# Mutations in a minibinder designed against a SiaC family protein

The target was a bacterial SiaC family regulatory phosphoprotein domain-containing protein.

Target sequence: MERLLIGASQKIPLVHMDADKGVIELKGRSTPEDTDKLFGPIIKWVEAYVNEAKPLTIVNFHFEYFNSSSTKALMRLINKMVALEKKDSYEIEINWLYFDEDMLEYGQDFEELSGLTFNFIESDYSNINFDLESY

Starting binder sequence: SAEEERILRELGARLDKFNDAQHKAMAAALAGLYLVLAALGDPRAIDFYENVVQLYFKKRAESRQRQRQQQRQQQQ

Modelled complex:
């Protein structure tokens, strides 16, 4: 499958999804004016990836902030990853990076609601590389 | 639908009164509900579930904000 790469802005997170490496990454801010336009392709990509998944998939979430509509879309996305964990011989590692207590608690809520296990990693958000050319 | 909107309003009013333990119990119940809905495969039921989850996140965030504000008032 072709990778999905979207550059970050004030309203759109950086999205990097690479089936060859088994990597799914969203980082930055998610306050899109049209949530389905952003998350529709992301969710469809994951649905297709589940059929061709690598033995290990690494998922990195590193949000500064996301709005309520993004919360609904993220729950839908994360629930699609539940199907991947339930396949024989596949493993999913979910890293939830946070810089404050609010973001940690959102990650804990998603973990509990999904039944998946997250790795919570405190991170200095100011050091995130948003340079699209490095991908 | 109008009935789903009414249910969400009533649930929101009840969630406004939940403490931390009640919120965690609700999240666990929602996780179990998702497993049943996914097995049944009814897209309208799953869409409504996602609206309930969105409401849960909103009310949970509001509850945390109230707790932090109360802590600040107690320190004065």
């Amino acid at each position: 499958m072709e990778r999905l790469l979207i550059g970050a802005s004030q309203k759109i997170p950086l999205v990097h999804m690479d089936a060859d490496k088994g990597v799914i990454e969203l980082k930055g801010r998610s306050t899109p004016e049209d949530t389905d336009k952003l998350f529709g392709p992301i969710i469809k990509w994951v649905e297709a990836y589940v059929n061709e998944a690598k033995p290990l998939t690494i998922v990195n979430f590193h949000f500064e902030y996301f709005n309520s509509s993004s919360t609904k879309a993220l729950m839908r996305l994360i629930n699609k990853m539940v199907a991947l964990e339930k396949k024989d011989s596949y493993e999913i590692e979910i890293n939830w990076l946070y810089f404050d207590e609010d973001m940690l608690e959102y990650g804990q809520d998603f973990e509990e609601l999904s039944g998946l296990t997250f790795n919570f990693i405190e991170s200095d958000y100011s050091n995130i590389n948003f340079d699209l050319e490095s991908y | 639908s109008a009935e789903e909107e009414r249910i969400l309003r009533e649930l929101g009013a009840r969630l406004d009164k939940f403490n931390d333990a009640q919120h965690k119990a609700m999240a666990a119940a929602l996780a179990g509900l998702y497993l049943v809905l996914a097995a049944l495969g009814d897209p309208r039921a799953i869409d409504f579930y996602e609206n309930v989850v969105q409401l849960y996140f909103k009310k949970r965030a509001e509850s945390r904000q109230r707790q932090r504000q109360q802590q600040r008032q107690q320190q004065q």

Every structure described here, and every gain, loss or unchanged result, was computed rather than measured.

## Ala31 to Pro

With Ala31 mutated to Pro in binder helix 2, the variant underperformed the starting design in silico and was discarded. Alanine had rested against target Leu113, while proline touched Ser114 as well. Proline lacks a backbone amide hydrogen, so disturbance of the helix may have outweighed the added contact.

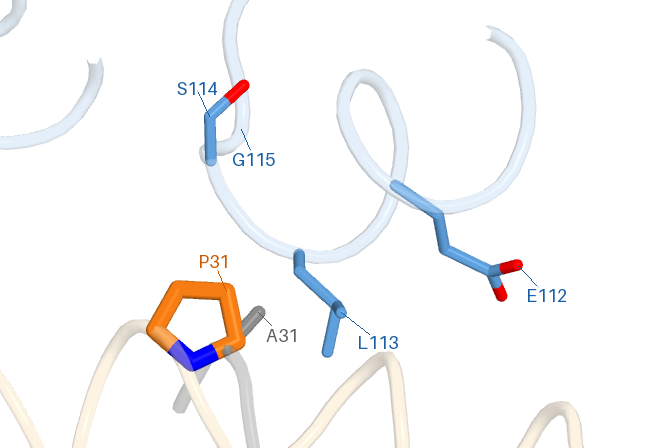
Ala31 to Pro, with the old side chain in gray, the new one in orange, and target Glu112, Leu113, Ser114 and Gly115 in blue. Dashes in these pictures mark polar contacts in a single prediction; the text follows the consensus of the predictions, so the two can differ.

## Arg68 to Lys

Mutating Arg68 to Lys in helix 3 improved the modelled interface, and this variant became the parent sequence. Arginine had formed a salt bridge with target Asp102, whereas lysine paired with Glu101, Asp102 and Glu105. Broader engagement of this acidic patch probably compensated for binder Arg64 losing its own bridge to Glu105.

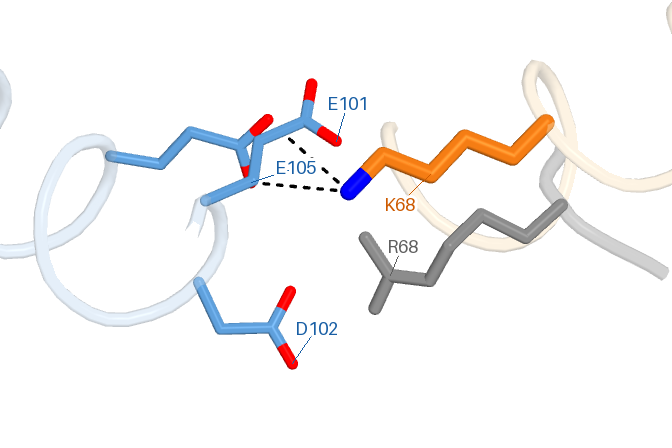
Arg68 to Lys beside target Glu101, Asp102 and Glu105.

## Gln54 to Ser

Gln54 to Ser, in helix 3, made the design less likely to bind, by the model, and was not kept. Glutamine had hydrogen-bonded to target Ser68, including its backbone, and lain against Lys72. Serine only grazed these residues and was apparently too short to maintain the bonds.

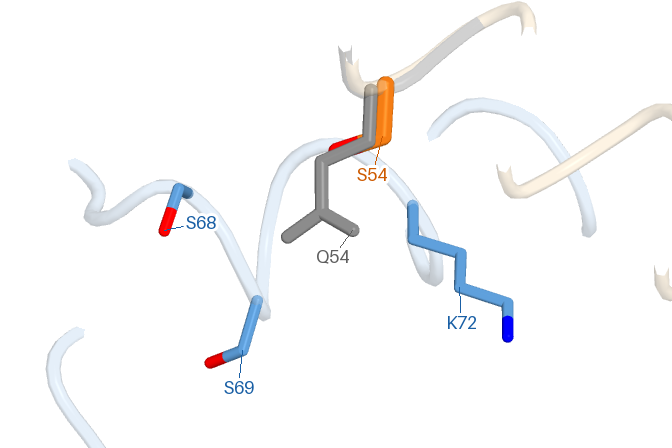
Gln54 to Ser with target Ser68, Ser69 and Lys72.

## Val53 to Met and Arg64 to Leu

A variant combining Val53 to Met and Arg64 to Leu, both in helix 3, greatly underperformed the parent sequence in silico and was dropped. Val53 had contacted target Met75, and Arg64 had rested on Glu105 while bridging to Asp109. Leucine could not supply that charge pairing, but the variant had no reliable placement, and neither mutation could be blamed individually.

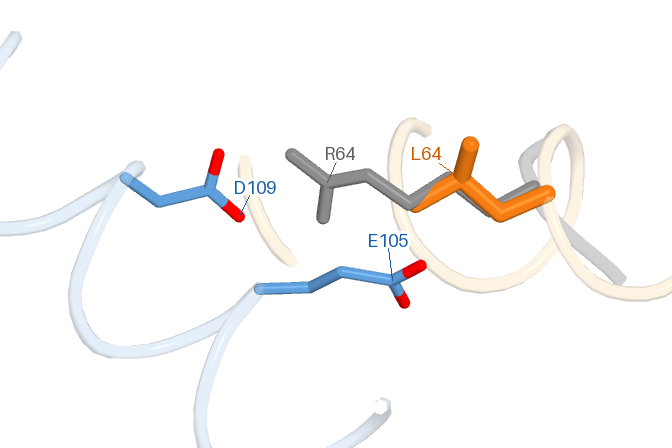
Arg64 to Leu near target Glu105 and Asp109, with the variant laid onto the parent's pose.

## Gln54 to Gly and Arg64 to Met

When Gln54 to Gly was paired with Arg64 to Met, the modelled interface deteriorated sharply, so the parent sequence stayed. Glycine gave up the hydrogen bonds to target Ser68. Methionine lay against target Asp102, Glu105 and Tyr106 but could not form a salt bridge with Asp109. Binder Tyr56 and Arg60 engaged Asp109 instead, while Lys68 lost its bridges to target Glu101 and Glu105. Polar losses at separate points along helix 3 plausibly added up.

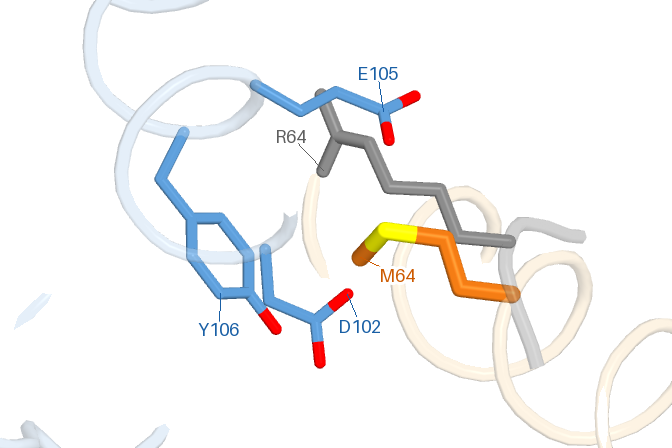
Arg64 to Met with target Asp102, Glu105 and Tyr106, the old binder laid onto the new pose.

## Lys24 to Glu, Arg64 to Tyr and Lys68 to Arg

Together, Lys24 to Glu, Arg64 to Tyr and Lys68 to Arg left the design far less likely to bind, by the model, and were rejected. Lys24, in helix 2, had skimmed target Glu112, while Arg64 and Lys68 had paired with the acidic patch. The new pose was too uncertain to interpret, although reduced positive charge facing an acidic surface was a plausible cause.

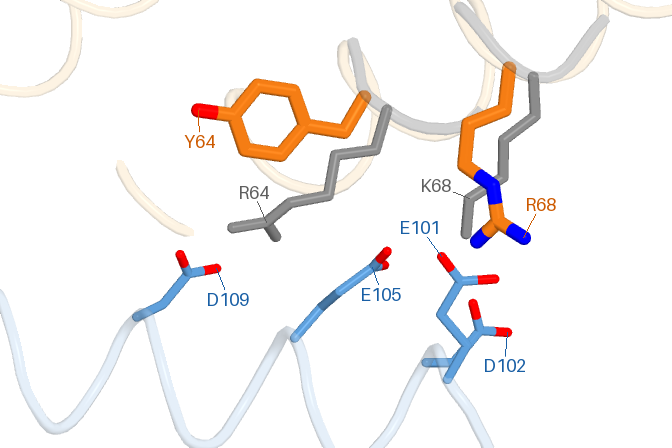
Lys68 to Arg and Arg64 to Tyr, overlaid on the parent's pose, with target Glu101, Asp102, Glu105 and Asp109.

## Leu30 to Ser, Ala31 to Ser and Lys68 to Met

The variant carrying Leu30 to Ser, Ala31 to Ser and Lys68 to Met underperformed by a wide margin in silico and was set aside. No dependable pose emerged. The serines put polar groups where the binder had covered target Leu113, and methionine removed the charge that had paired with Glu101, Asp102 and Glu105. Either change could have contributed.

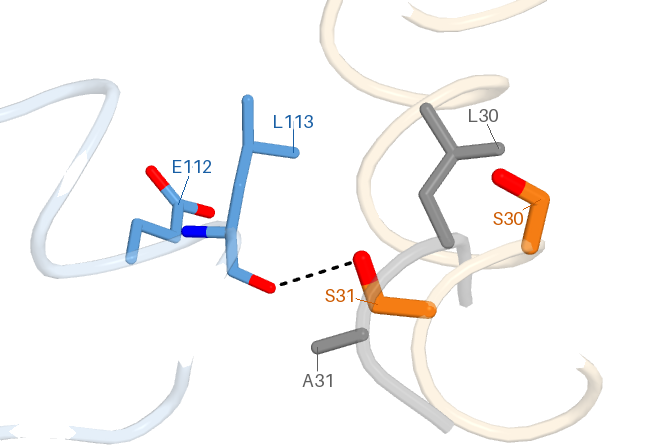
Leu30 to Ser and Ala31 to Ser with target Glu112 and Leu113.

## Lys24 to Tyr

On its own, Lys24 to Tyr lowered the modelled likelihood of binding, and lysine was retained. Both side chains made only glancing contact with target Glu112, so the contacts did not explain the result.

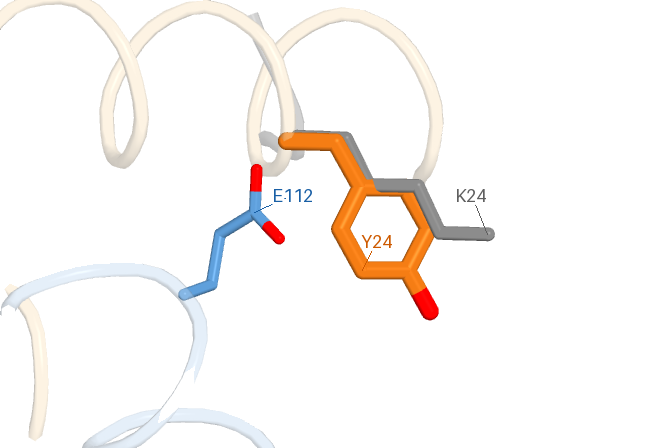
Lys24 to Tyr next to target Glu112.

## Leu30 to Phe and Val53 to Trp

Leu30 to Phe with Val53 to Trp caused a large deterioration of the modelled interface, and neither was carried forward. Phe30 kept leucine's contact with target Leu113, and Trp53 extended beyond valine's partner, Met75, to Thr71, Phe110 and Leu113. Binder Arg60 gained bridges to target Asp109 and Glu112, while binder Ala31 came away from Leu113. These mostly added contacts did not account for the decline, though the bulky rings may have crowded the binder's helices.

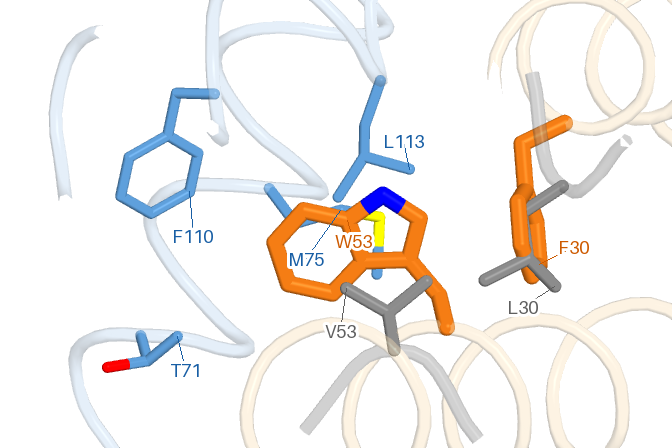
Leu30 to Phe and Val53 to Trp with target Thr71, Met75, Phe110 and Leu113.

## Ala27 to Ile and Phe57 to Tyr

With Ala27 to Ile in helix 2 and Phe57 to Tyr in helix 3, the variant was much less likely to bind, by the model, and was discarded. Isoleucine added target Asp109 and Glu112 to alanine's contact with Leu113. Phe57 had sat among target Thr71, Tyr106, Asp109, Phe110 and Leu113; tyrosine hydrogen-bonded to Asp109 but lost Phe110 and Leu113. Binder Leu30, Tyr34 and Gln54 also lost contacts, suggesting that the added bulk or hydroxyl disturbed the wider fit.

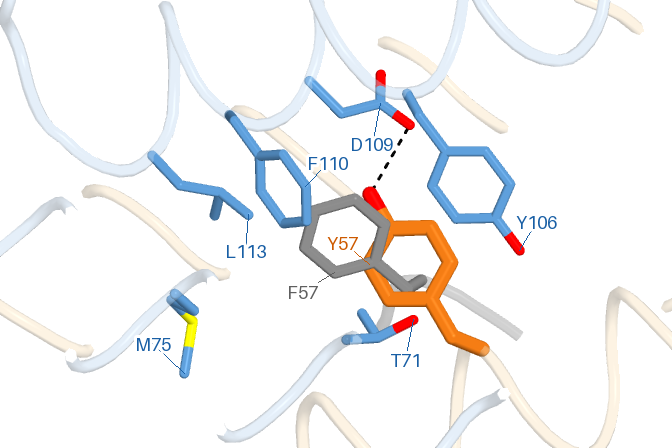
Phe57 to Tyr among target Thr71, Met75, Tyr106, Asp109, Phe110 and Leu113.

## Glu50 to Trp and Gln54 to Asp

The helix 3 pair Glu50 to Trp and Gln54 to Asp underperformed in silico, leaving the parent sequence in place. Tryptophan kept glutamate's contacts with target Lys72 and Arg76 and reached Met75, which binder Val53 no longer touched. Aspartate traded the hydrogen bonds to target Ser68 for a salt bridge with Lys72, and binder Asn51 lost its bond to that lysine. As with serine at position 54, losing Ser68 may have been costly.

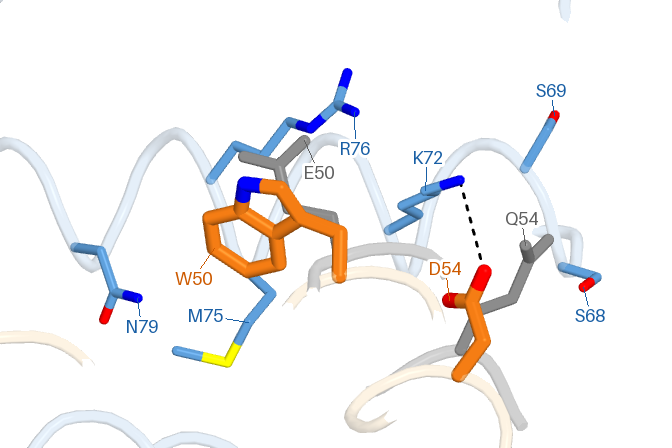
Glu50 to Trp and Gln54 to Asp with target Ser68, Lys72, Met75 and Arg76.

## Ala38 to Glu and Phe57 to Leu

Combining Ala38 to Glu, in helix 2, with Phe57 to Leu made the modelled interface far worse, and the pair was dropped. Alanine had made no consistent contact, and glutamate merely brushed target Arg76. Leucine retained only Asp109 and Leu113 among phenylalanine's target partners. The binder shifted, bringing its Tyr49 against target Lys72 while its Leu30, Asn51 and Val53 lost contacts, which probably contributed to the decline.

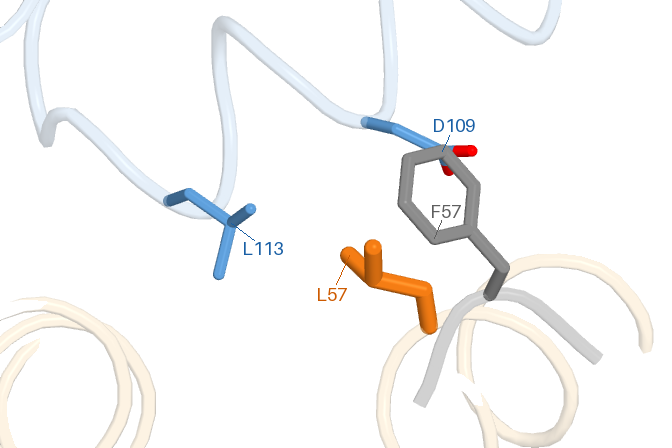
Phe57 to Leu with target Asp109 and Leu113, the old binder laid onto the new pose.

## Arg6 to Ala and Asp47 to Glu

The variant with Arg6 to Ala and Asp47 to Glu outperformed the parent sequence in silico and replaced it. Position 6, in helix 1, had no stable target contact before or after. In helix 3, Glu47 gave up aspartate's salt bridge to target Lys72, while binder Tyr49 gained a hydrogen bond to target Asn79. That bond may have helped, but the mutated residues' own contacts offered no explanation.

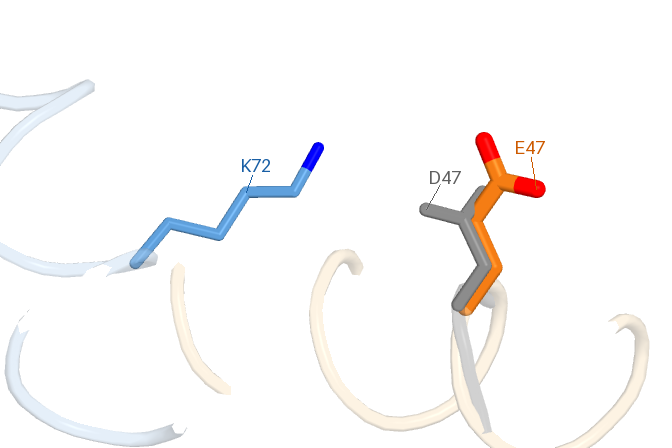
Asp47 to Glu with target Lys72.

## His23 to Phe, Ala29 to Gly and Phe57 to Leu

His23 to Phe, Ala29 to Gly and Phe57 to Leu jointly made the design more likely to bind, by the model, and all entered the parent sequence. Positions 23 and 29, in helix 2, lacked steady target contacts in either form. Leu57 relinquished target Thr71 and Tyr106 but held Asp109, Leu113 and, this time, Phe110. Leucine was evidently tolerated in this background, although no single mutation could be credited.

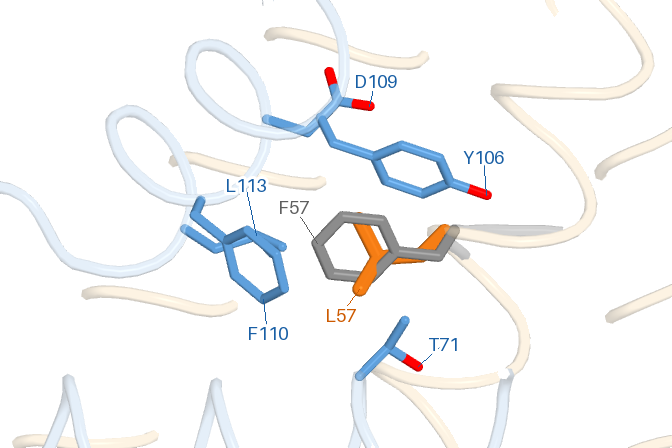
Phe57 to Leu among target Thr71, Tyr106, Asp109, Phe110 and Leu113.

## Met26 to Phe and Lys68 to Arg

Met26 to Phe with Lys68 to Arg left the modelled interface about as favorable as before, and the parent sequence was retained. Neither residue at position 26, in helix 2, engaged the target consistently. Arginine now matched lysine's bridges to target Glu101, Asp102 and Glu105, and binder Arg64 regained its bridge to Glu105. Reaching across the patch thus seemed more important than which basic residue did so.

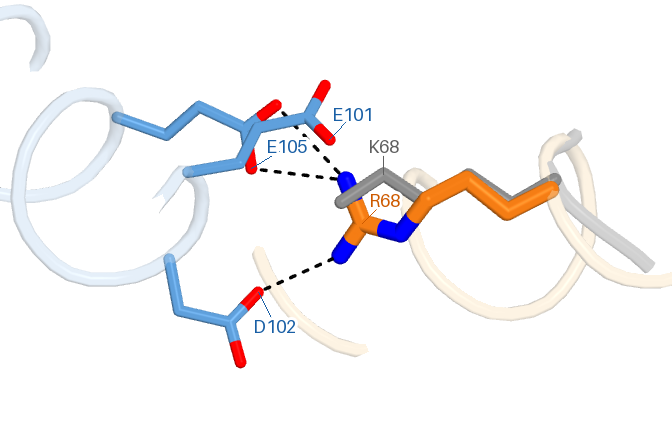
Lys68 to Arg beside target Glu101, Asp102 and Glu105.

## Leu57 to Val

Leu57 to Val performed on a par with the parent sequence in silico and was not adopted. Valine contacted target Thr71 and Tyr106 instead of Asp109, Phe110 and Leu113, and binder Ala61 also met Tyr106. The new packing apparently offset what was lost.

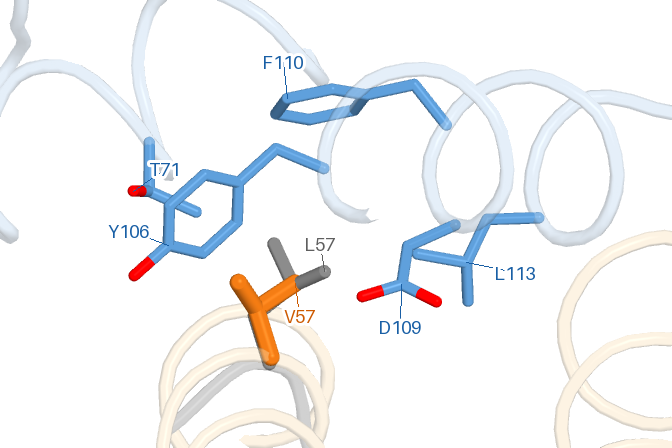
Leu57 to Val among target Thr71, Tyr106, Asp109, Phe110 and Leu113.

## The resulting design and the target's preferences

The best design carried Arg6 to Ala, His23 to Phe, Ala29 to Gly, Asp47 to Glu, Phe57 to Leu and Arg68 to Lys. It far outperformed the starting design in silico, and its interface was predicted with confidence.

Final binder sequence: SAEEEAILRELGARLDKFNDAQFKAMAAGLAGLYLVLAALGDPRAIEFYENVVQLYLKKRAESRQRQKQQQRQQQQ

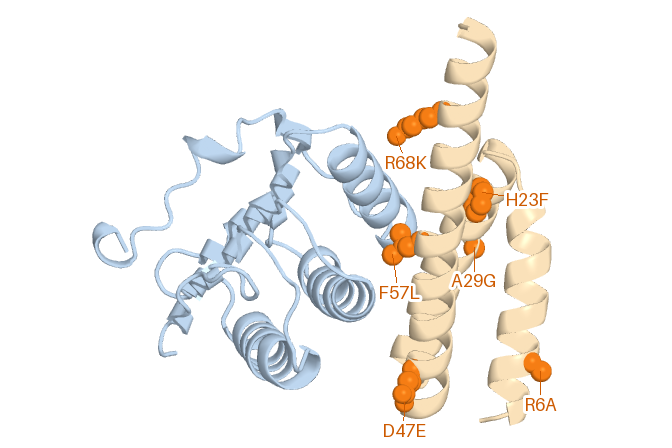
The final complex, with the target in pale blue, the binder in pale orange and side chains that differ from the start as orange spheres.

The predictions favored an interface carried mainly by binder helix 3. Its basic residues Arg60, Arg64 and Lys68 faced the target's acidic stretch from Glu101 to Glu112, with arginine also workable at 68. Binder Ala27, Leu30, Val53, Tyr56 and Leu57 formed a largely nonpolar cover over target Leu113, with valine comparable to leucine at 57. Glutamine was preferred at 54, where it reached target Ser68, while binder Tyr49, Glu50 and Asn51 made polar contacts with target Asn79, Arg76 and Lys72, respectively.

The predictions disfavored proline at 31, tyrosine at 24 and a shortened side chain at 54. On the less direct evidence of combined mutations, they also argued against uncharged residues at 64 or 68, serines at 30 and 31, and extra bulk at 27, 30, 53 or 57, even where it added contacts.